# Single substitutions in a nanobody modelled against NrdH-redoxin

A loop tryptophan, flanked by a phenylalanine and an arginine, is the most distinctive residue of the site considered here on NrdH-redoxin from Actinomycetota. The binder is a nanobody (VHH). All structures and binding effects below are computational estimates, and only experiments could confirm them.

Target sequence: MSPLLRRKSPEPADRTVTLVAKPGCHLCDEAREVIVRVTAELGAAFEEKDITQDEELYRRYWEQIPVTLVDGRQHDFWRVDESRLRKALGA

Starting nanobody: QVQLVESGGGLVQAGGSLRLSCAASGATSSLIDITWFRQAPGKEREFVAAVEWSDGSTTYLPSVKGRFTISRDNAKNTVYLQMSSLKPEDTAVYYCGGRAFSSGGGYEISVYWGQGTQVTVSS

A model of the two together, with the target as the first chain:
């Protein structure tokens, strides 16, 4: 019990994957396909943020889109690897 | 650290071909992939093509698919972009970018950029 309470590895269903993207972005479409599939399979939450709707997001991420965040922390950019994403989610 | 150097740019007539090279040196075993981008004057940088370092799988911008081919020479740590059927709208500075795992064994990903090579397609 104690070691699990100190874990930084929540269950996949407790995790959120955020795709930071913009319209008309080919790499974003490809990343979305992977993320949607993996999150649906593992029961994780998925959300998407559009950098054209937020000046701070645009300034921070425009060069790296698509950016994949796991629980708000940057996990990957430009592309997403299914195996690495599963590991980041605890699978 | 990884260093990337582009070469092979130049002036070519429409319908012509060029092969760009992106030579990687340094800690190349940490590379995840190499990606070509291009930037025309007054425009945002756009993705062109990428190749995974481990398995050689590729991804292309739809407008260049069928005209451009990205490939890798494992022995030379070099990625090529073979450009065919070139059009004036392909005129840009072409950059290679590399994603690599950080030294020290973590899962953090660093990005490395070349300085770019100019491609000019005349009509």
């Amino acid at each position: 019990m104690s070691p699990l309470l100190r874990r930084k590895s929540p269950e996949p269903a407790d995790r959120t994957v955020t795709l930071v993207a913009k319209p008309g972005c080919h790499l974003c479409d490809e990343a979305r396909e992977v993320i949607v599939r993996v999150t649906a399979e593992l029961g994780a939450a998925f959300e998407e943020k559009d950098i054209t709707q937020d000046e701070e997001l645009y300034r921070r991420y425009w060069e790296q889109i698509p950016v994949t965040l796991v629980d708000g922390r940057q996990h990957d950019f430009w592309r997403v690897d299914e195996s690495r994403l599963r590991k980041a989610l605890g699978a | 650290q990884v260093q990337l150097v582009e070469s092979g740019g130049g002036l070519v007539q429409a319908g012509g071909s060029l092969r760009l090279s992106c030579a990687a040196s340094g800690a190349t075993s940490s590379l995840i992939d190499i990606t070509w981008f291009r930037q025309a004057p007054g425009k945002e940088r756009e993705f062109v093509a990428a190749v995974e370092w481990s398995d050689g799988s590729t991804t292309y911008l739809p407008s260049v698919k069928g005209r451009f081919t990205i490939s890798r020479d494992n022995a030379k740590n070099t990625v090529y972009l073979q450009m065919s059927s070139l059009k004036p709208e392909d005129t840009a500075v072409y950059y290679c970018g590399g994603r690599a795992f950080s030294s020290g064994g973590g899962y953090e990903i660093s990005v490395y950029w070349g300085q770019g090579t100019q491609v000019t397609v005349s009509s």

Residues are numbered sequentially along each chain, without an antibody numbering scheme. In the starting model, the nanobody's CDR1, CDR3 and framework surround the target's F77, W78 and R79, while other framework residues reach its K22, H26, L27, Y58 and E63. Each step makes one substitution in the incumbent, the best design so far, and is judged against it.

## 1. R99→E

R99→E, in CDR3, is predicted to diminish binding sharply. The arginine forms a salt bridge with the target's D76, hydrogen-bonds to the F77 backbone and lies against F77 and W78, despite the nearby positive charges of R79 and R84. The variant has no reliable pose, plausibly because glutamate would repel D76 and cannot donate that hydrogen bond.

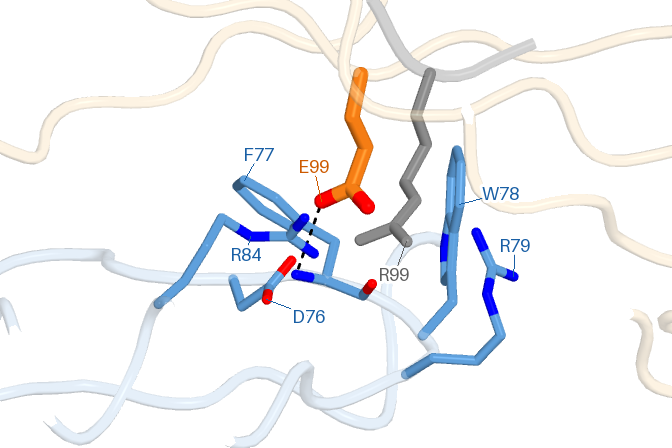
R99→E, with the old side chain in gray, the new one in orange, and target residues D76, F77, W78, R79 and R84 in blue. Only one of the repeated predictions is pictured each time, with dashes for its possible hydrogen bonds; some don't hold up in repeat predictions, and the text doesn't count them.

## 2. S57→R

The CDR2 substitution S57→R is predicted to be neutral. Neither serine nor arginine makes a lasting contact with the target, so the added charge apparently finds no partner. Serine stays.

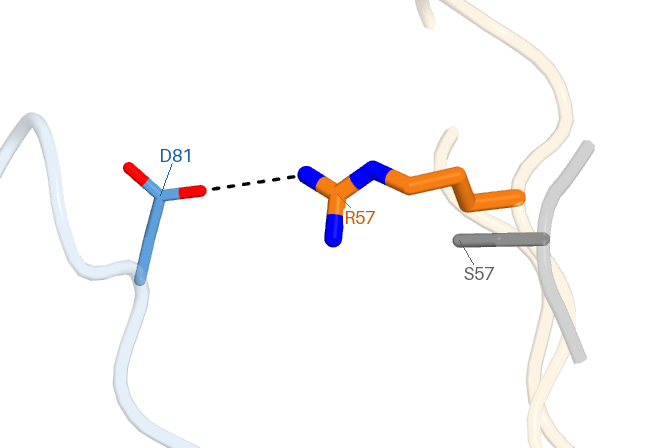
S57→R, shown with the target's D81.

## 3. T35→A

With T35→A in CDR1, computed binding goes down steeply. Threonine rests against the target's W78 and hydrogen-bonds to R79. Alanine lacks the hydroxyl and offers less surface, which may be why the variant cannot be placed with confidence.

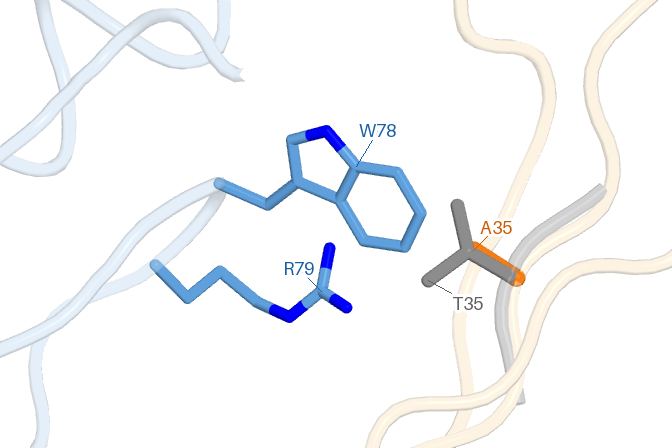
T35→A laid onto the earlier design's pose, beside target residues W78 and R79.

## 4. I32→W

I32→W, also in CDR1, is expected to reduce affinity. Isoleucine only grazes the target's R84, and the tryptophan variant yields no dependable pose. So marginal a contact does not explain the result, although the large ring may disturb the loop.

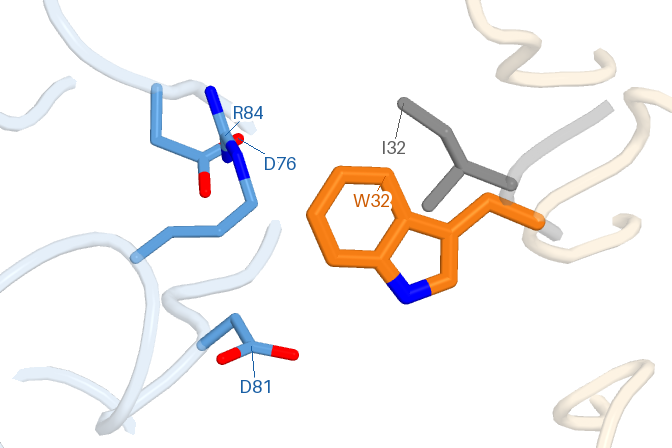
I32→W, with the target's D76, D81 and R84.

## 5. D33→R

The CDR1 charge reversal D33→R is predicted to be strongly deleterious. Aspartate makes a salt bridge with the target's R79, whereas arginine would bring two positive charges together. That repulsion is a likely reason the variant settles into no clear binding mode.

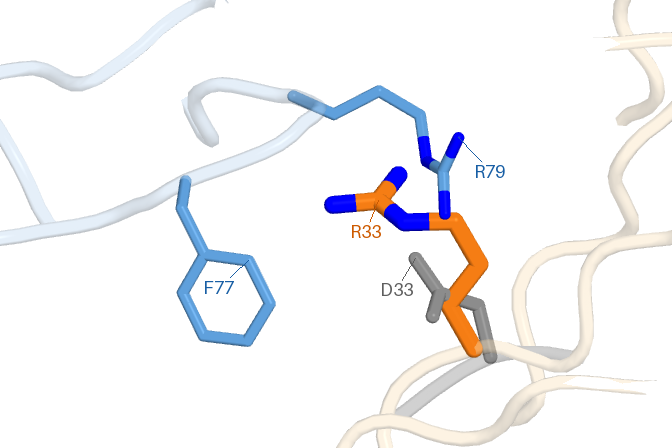
D33→R superposed on the earlier design's pose, with the target's F77 and R79.

## 6. T35→N

T35→N is predicted to boost binding and becomes the incumbent. Like threonine, asparagine touches the target's W78 and hydrogen-bonds to R79, while elsewhere the nanobody's F47 loses contact with H26. These contacts do not account for the gain, though the amide may meet R79 with better geometry.

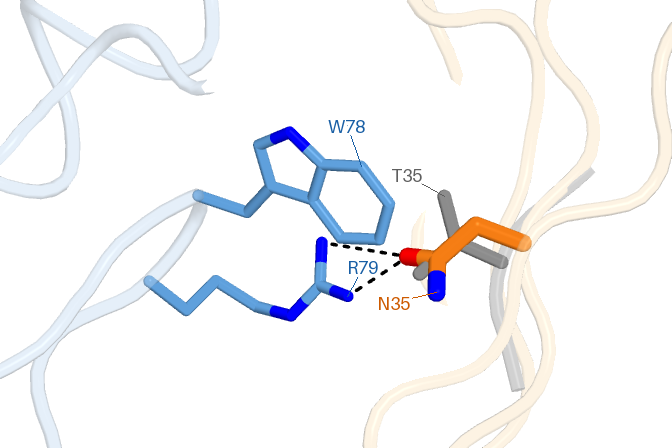
T35→N next to target residues W78 and R79.

## 7. G97→E

G97→E, at the base of CDR3, comes out far behind in the prediction. Glycine just brushes the target's W78, and the variant has no trustworthy pose. A charged side chain probably crowds the indole ring in space that glycine leaves open.

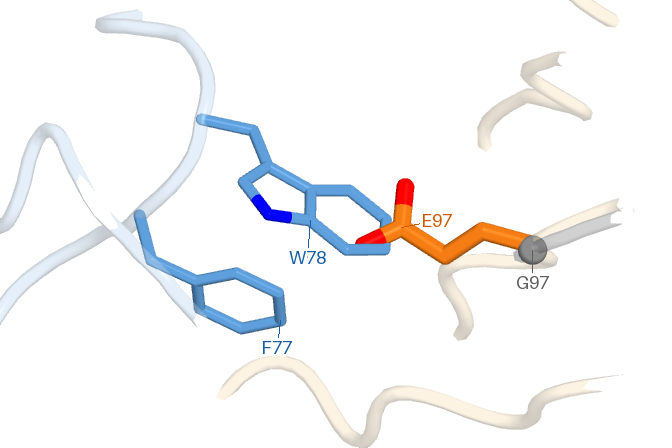
G97→E laid onto the earlier design's pose, with the target's F77 and W78.

## 8. R99→K

Computed binding is essentially unchanged by R99→K. Lysine reproduces the salt bridge to the target's D76, the hydrogen bond to the F77 backbone and the packing against F77 and W78. Either long, flexible cation seems to serve, and the incumbent keeps arginine.

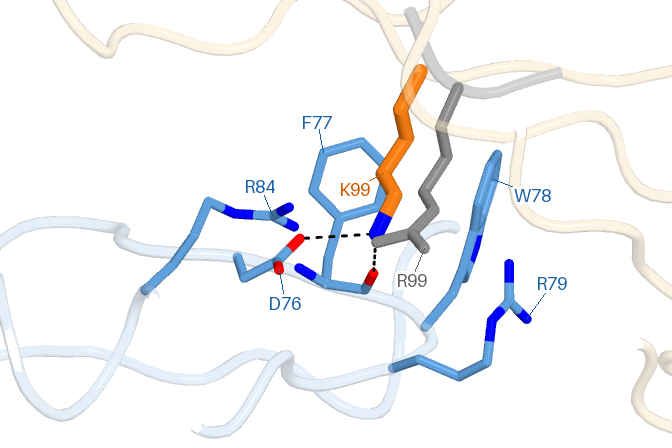
R99→K among the target's D76, F77, W78, R79 and R84.

## 9. N35→I

N35→I is expected to reduce affinity. Isoleucine preserves contact with the target's W78 but cannot hydrogen-bond to R79, and the nanobody's W113 also parts from E63. As with alanine, the result suggests that nonpolar contact alone is insufficient here.

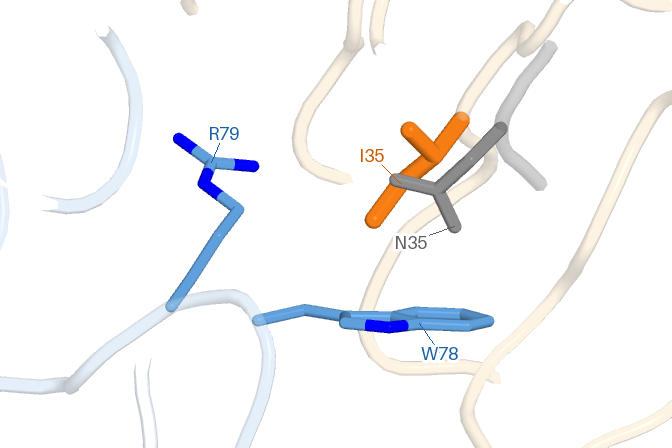
N35→I, shown with target residues W78 and R79.

## 10. R99→H

Under R99→H, computed binding goes down markedly. Arginine's links to the target's D76, F77 and W78 give way to an uncertain pose. Histidine is shorter and mostly uncharged at neutral pH, so it probably cannot sustain the salt bridge that both arginine and lysine make.

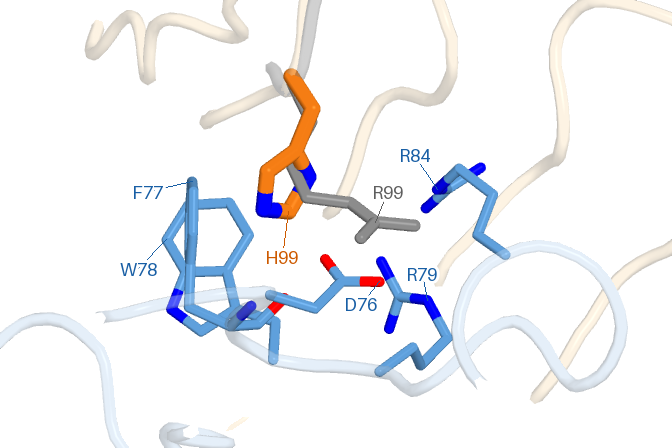
R99→H superposed on the earlier design's pose, with the target's D76, F77, W78, R79 and R84.

## 11. V111→P

V111→P, in CDR3, is expected to enhance affinity and is carried forward alongside N35. Valine touches the target's F77 and W78; proline touches only F77, but the nanobody's I109 now reaches R84. The contacts alone do not settle the cause, although proline may stiffen the loop in a favorable shape.

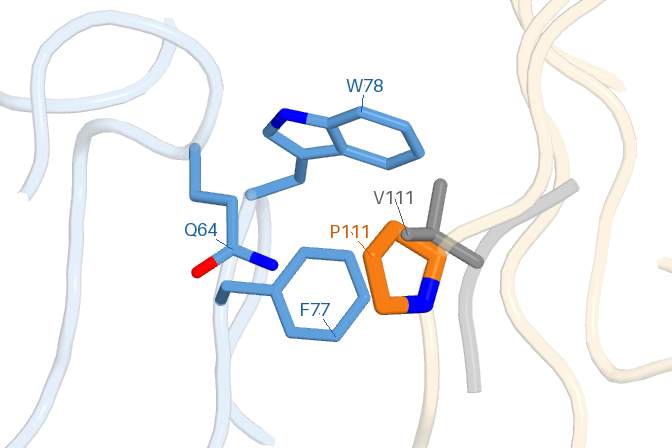
V111→P with the target's Q64, F77 and W78.

## 12. R99→K

Repeated with P111 in place, R99→K is again predicted to be neutral. Lysine keeps arginine's contacts with the target's D76, F77 and W78 and adds a hydrogen bond to the R79 backbone. The nanobody's P111 gains packing with Q64 and W78, while its E44, R45 and I109 lose packing with Y58, W62 and R84, respectively. These shifts appear to cancel, and arginine remains.

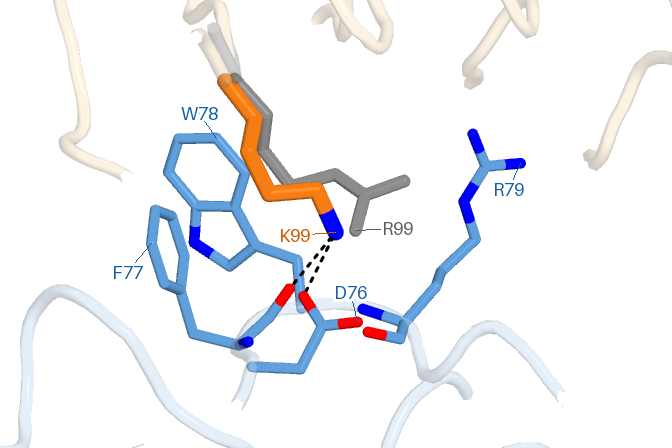
R99→K beside target residues D76, F77, W78 and R79.

## 13. T59→D

T59→D, in CDR2, comes out ahead in the prediction and joins the incumbent. Threonine merely skims the target's E30, whereas aspartate hydrogen-bonds to H26, and the neighboring nanobody residue Y60 regains a backbone hydrogen bond to that histidine. The two bonds seem to outweigh having an acid close to E30.

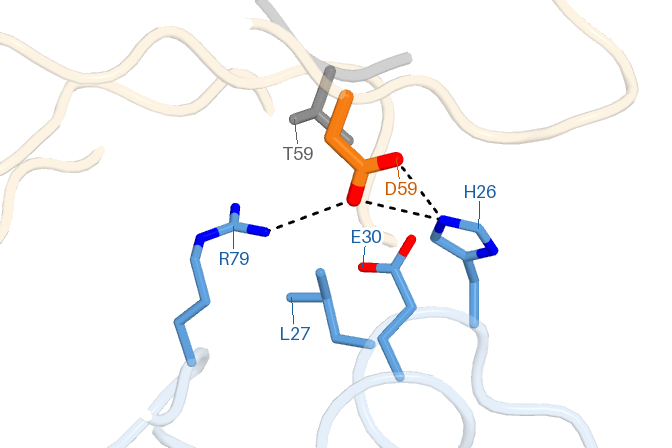
T59→D with the target's H26, L27, E30 and R79.

## 14. D59→I

D59→I is predicted to diminish binding. Isoleucine gives up the hydrogen bond to the target's H26 and makes only glancing contact with E30 and R79. The nanobody's F47 and Y60 also lose H26, and its F37 loses L27, suggesting that aspartate helps seat the framework on this helix.

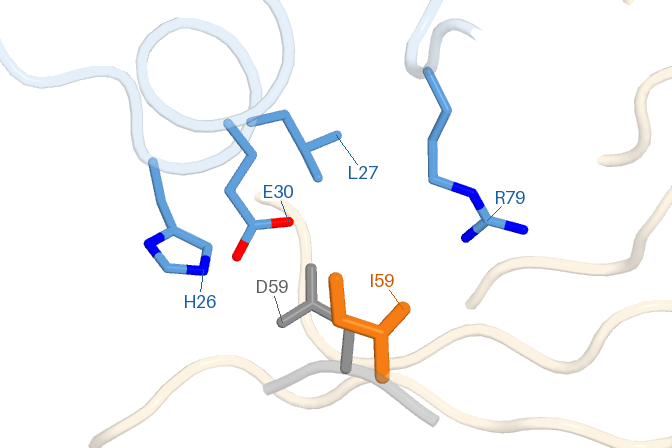
D59→I, shown with target residues H26, L27, E30 and R79.

## 15. D59→K

D59→K is predicted to be deleterious. Lysine replaces the like-charge pairing with a salt bridge to the target's E30 and lies against R79, which also gains a salt bridge from the nanobody's E52. However, positions 47, 59 and 60 all lose H26, and the nanobody's W113 loses its hydrogen bond to E63. Holding H26 appears to matter more than complementing E30.

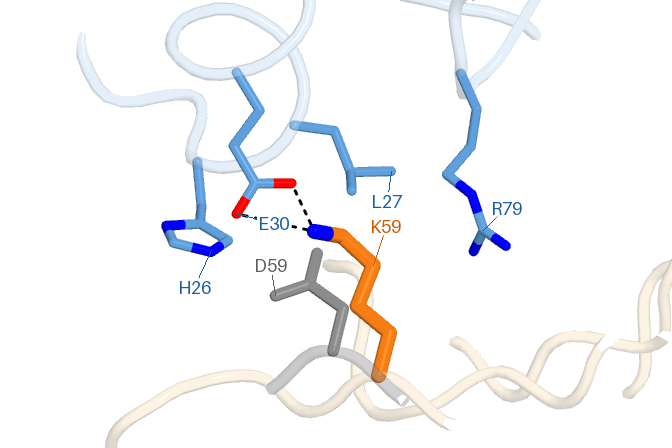
D59→K near the target's H26, L27, E30 and R79.

## 16. R99→W

R99→W is expected to reduce affinity greatly. Arginine pairs with the target's D76 while lying along F77 and W78; with tryptophan, no convincing pose emerges. An indole might suit the aromatic neighbors, but it is rigid, bulky and uncharged, in keeping with an apparent need for a slender cation.

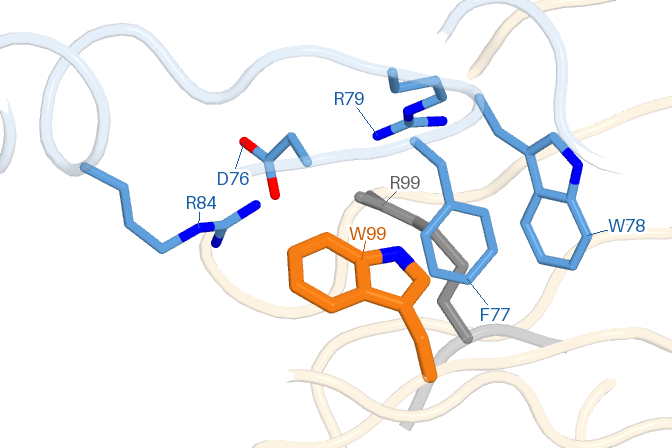
R99→W with target residues D76, F77, W78, R79 and R84.

## 17. S110→A

S110→A, in CDR3, leaves computed binding about level. Both side chains make only faint contact with the target's F77, so the hydroxyl seems dispensable. A new contact between the nanobody's R99 and the target's R79 brings no evident benefit, and serine is retained.

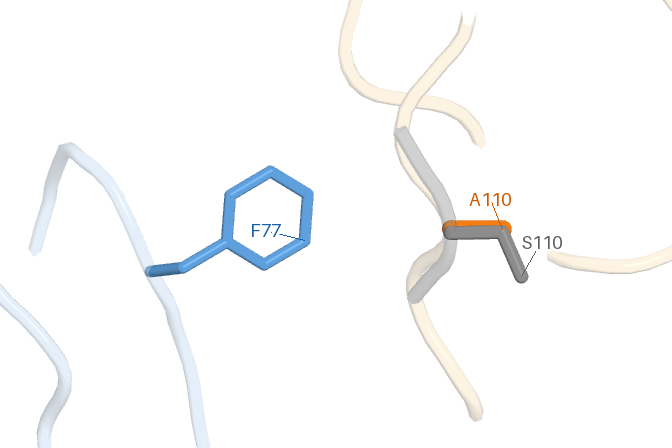
S110→A beside the target's F77.

## 18. N35→W

N35→W comes out far behind in the prediction. Tryptophan trades asparagine's hydrogen bond to the target's R79 for packing against L27, W78 and R79. The nanobody's E52 gains a salt bridge to R79, but its D33 loses one, its F37 leaves L27, and its D59 no longer bonds to H26. The ring seems to make its contacts by displacing those of its neighbors.

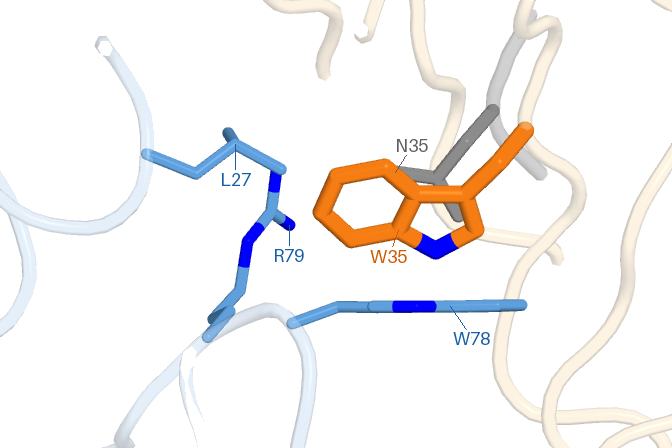
N35→W among target residues L27, W78 and R79.

## The resulting design and what the site favors

The best design carries T35→N, V111→P and T59→D. It has a confidently modelled interface and is predicted to bind far better than the starting nanobody.

Final nanobody: QVQLVESGGGLVQAGGSLRLSCAASGATSSLIDINWFRQAPGKEREFVAAVEWSDGSTDYLPSVKGRFTISRDNAKNTVYLQMSSLKPEDTAVYYCGGRAFSSGGGYEISPYWGQGTQVTVSS

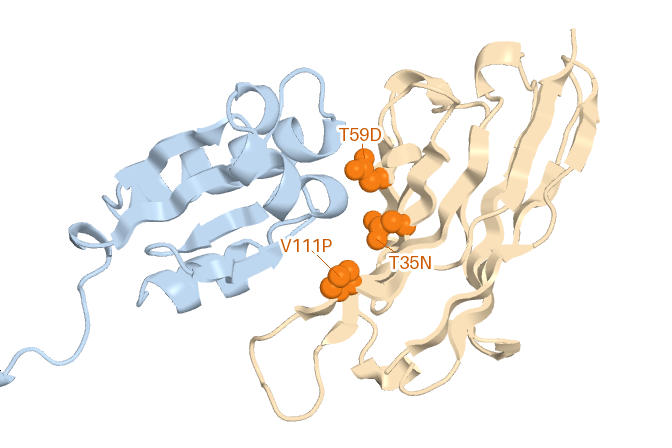
The whole final complex, with the target in pale blue, the nanobody in pale orange, and side chains that differ from the start as orange spheres.

The predictions favor a binder that surrounds the target's F77 and W78 with nonpolar surface while satisfying the charges on either side. Nanobody position 99 needs a long cation, arginine or lysine, for D76 and the F77 backbone. The target's R79 calls for an acid at 33 and a compact hydrogen-bonding residue at 35, preferably asparagine. Proline is favored over valine at 111, against F77, and aspartate is the best residue tried at 59, where it engages H26.

The framework supplies much of the rest, although these residues were not varied. Its F37 and W113 flank the target's W78, its F47, Y60, L61 and P62 gather at H26, and its E44 and R45 pair with K22 and E63.

The predictions argue against reversing the charge at 33 or 99, placing a ring at 99 or a nonpolar residue at 35, introducing tryptophan at 32 or glutamate at 97, and giving up H26 for a salt bridge to E30.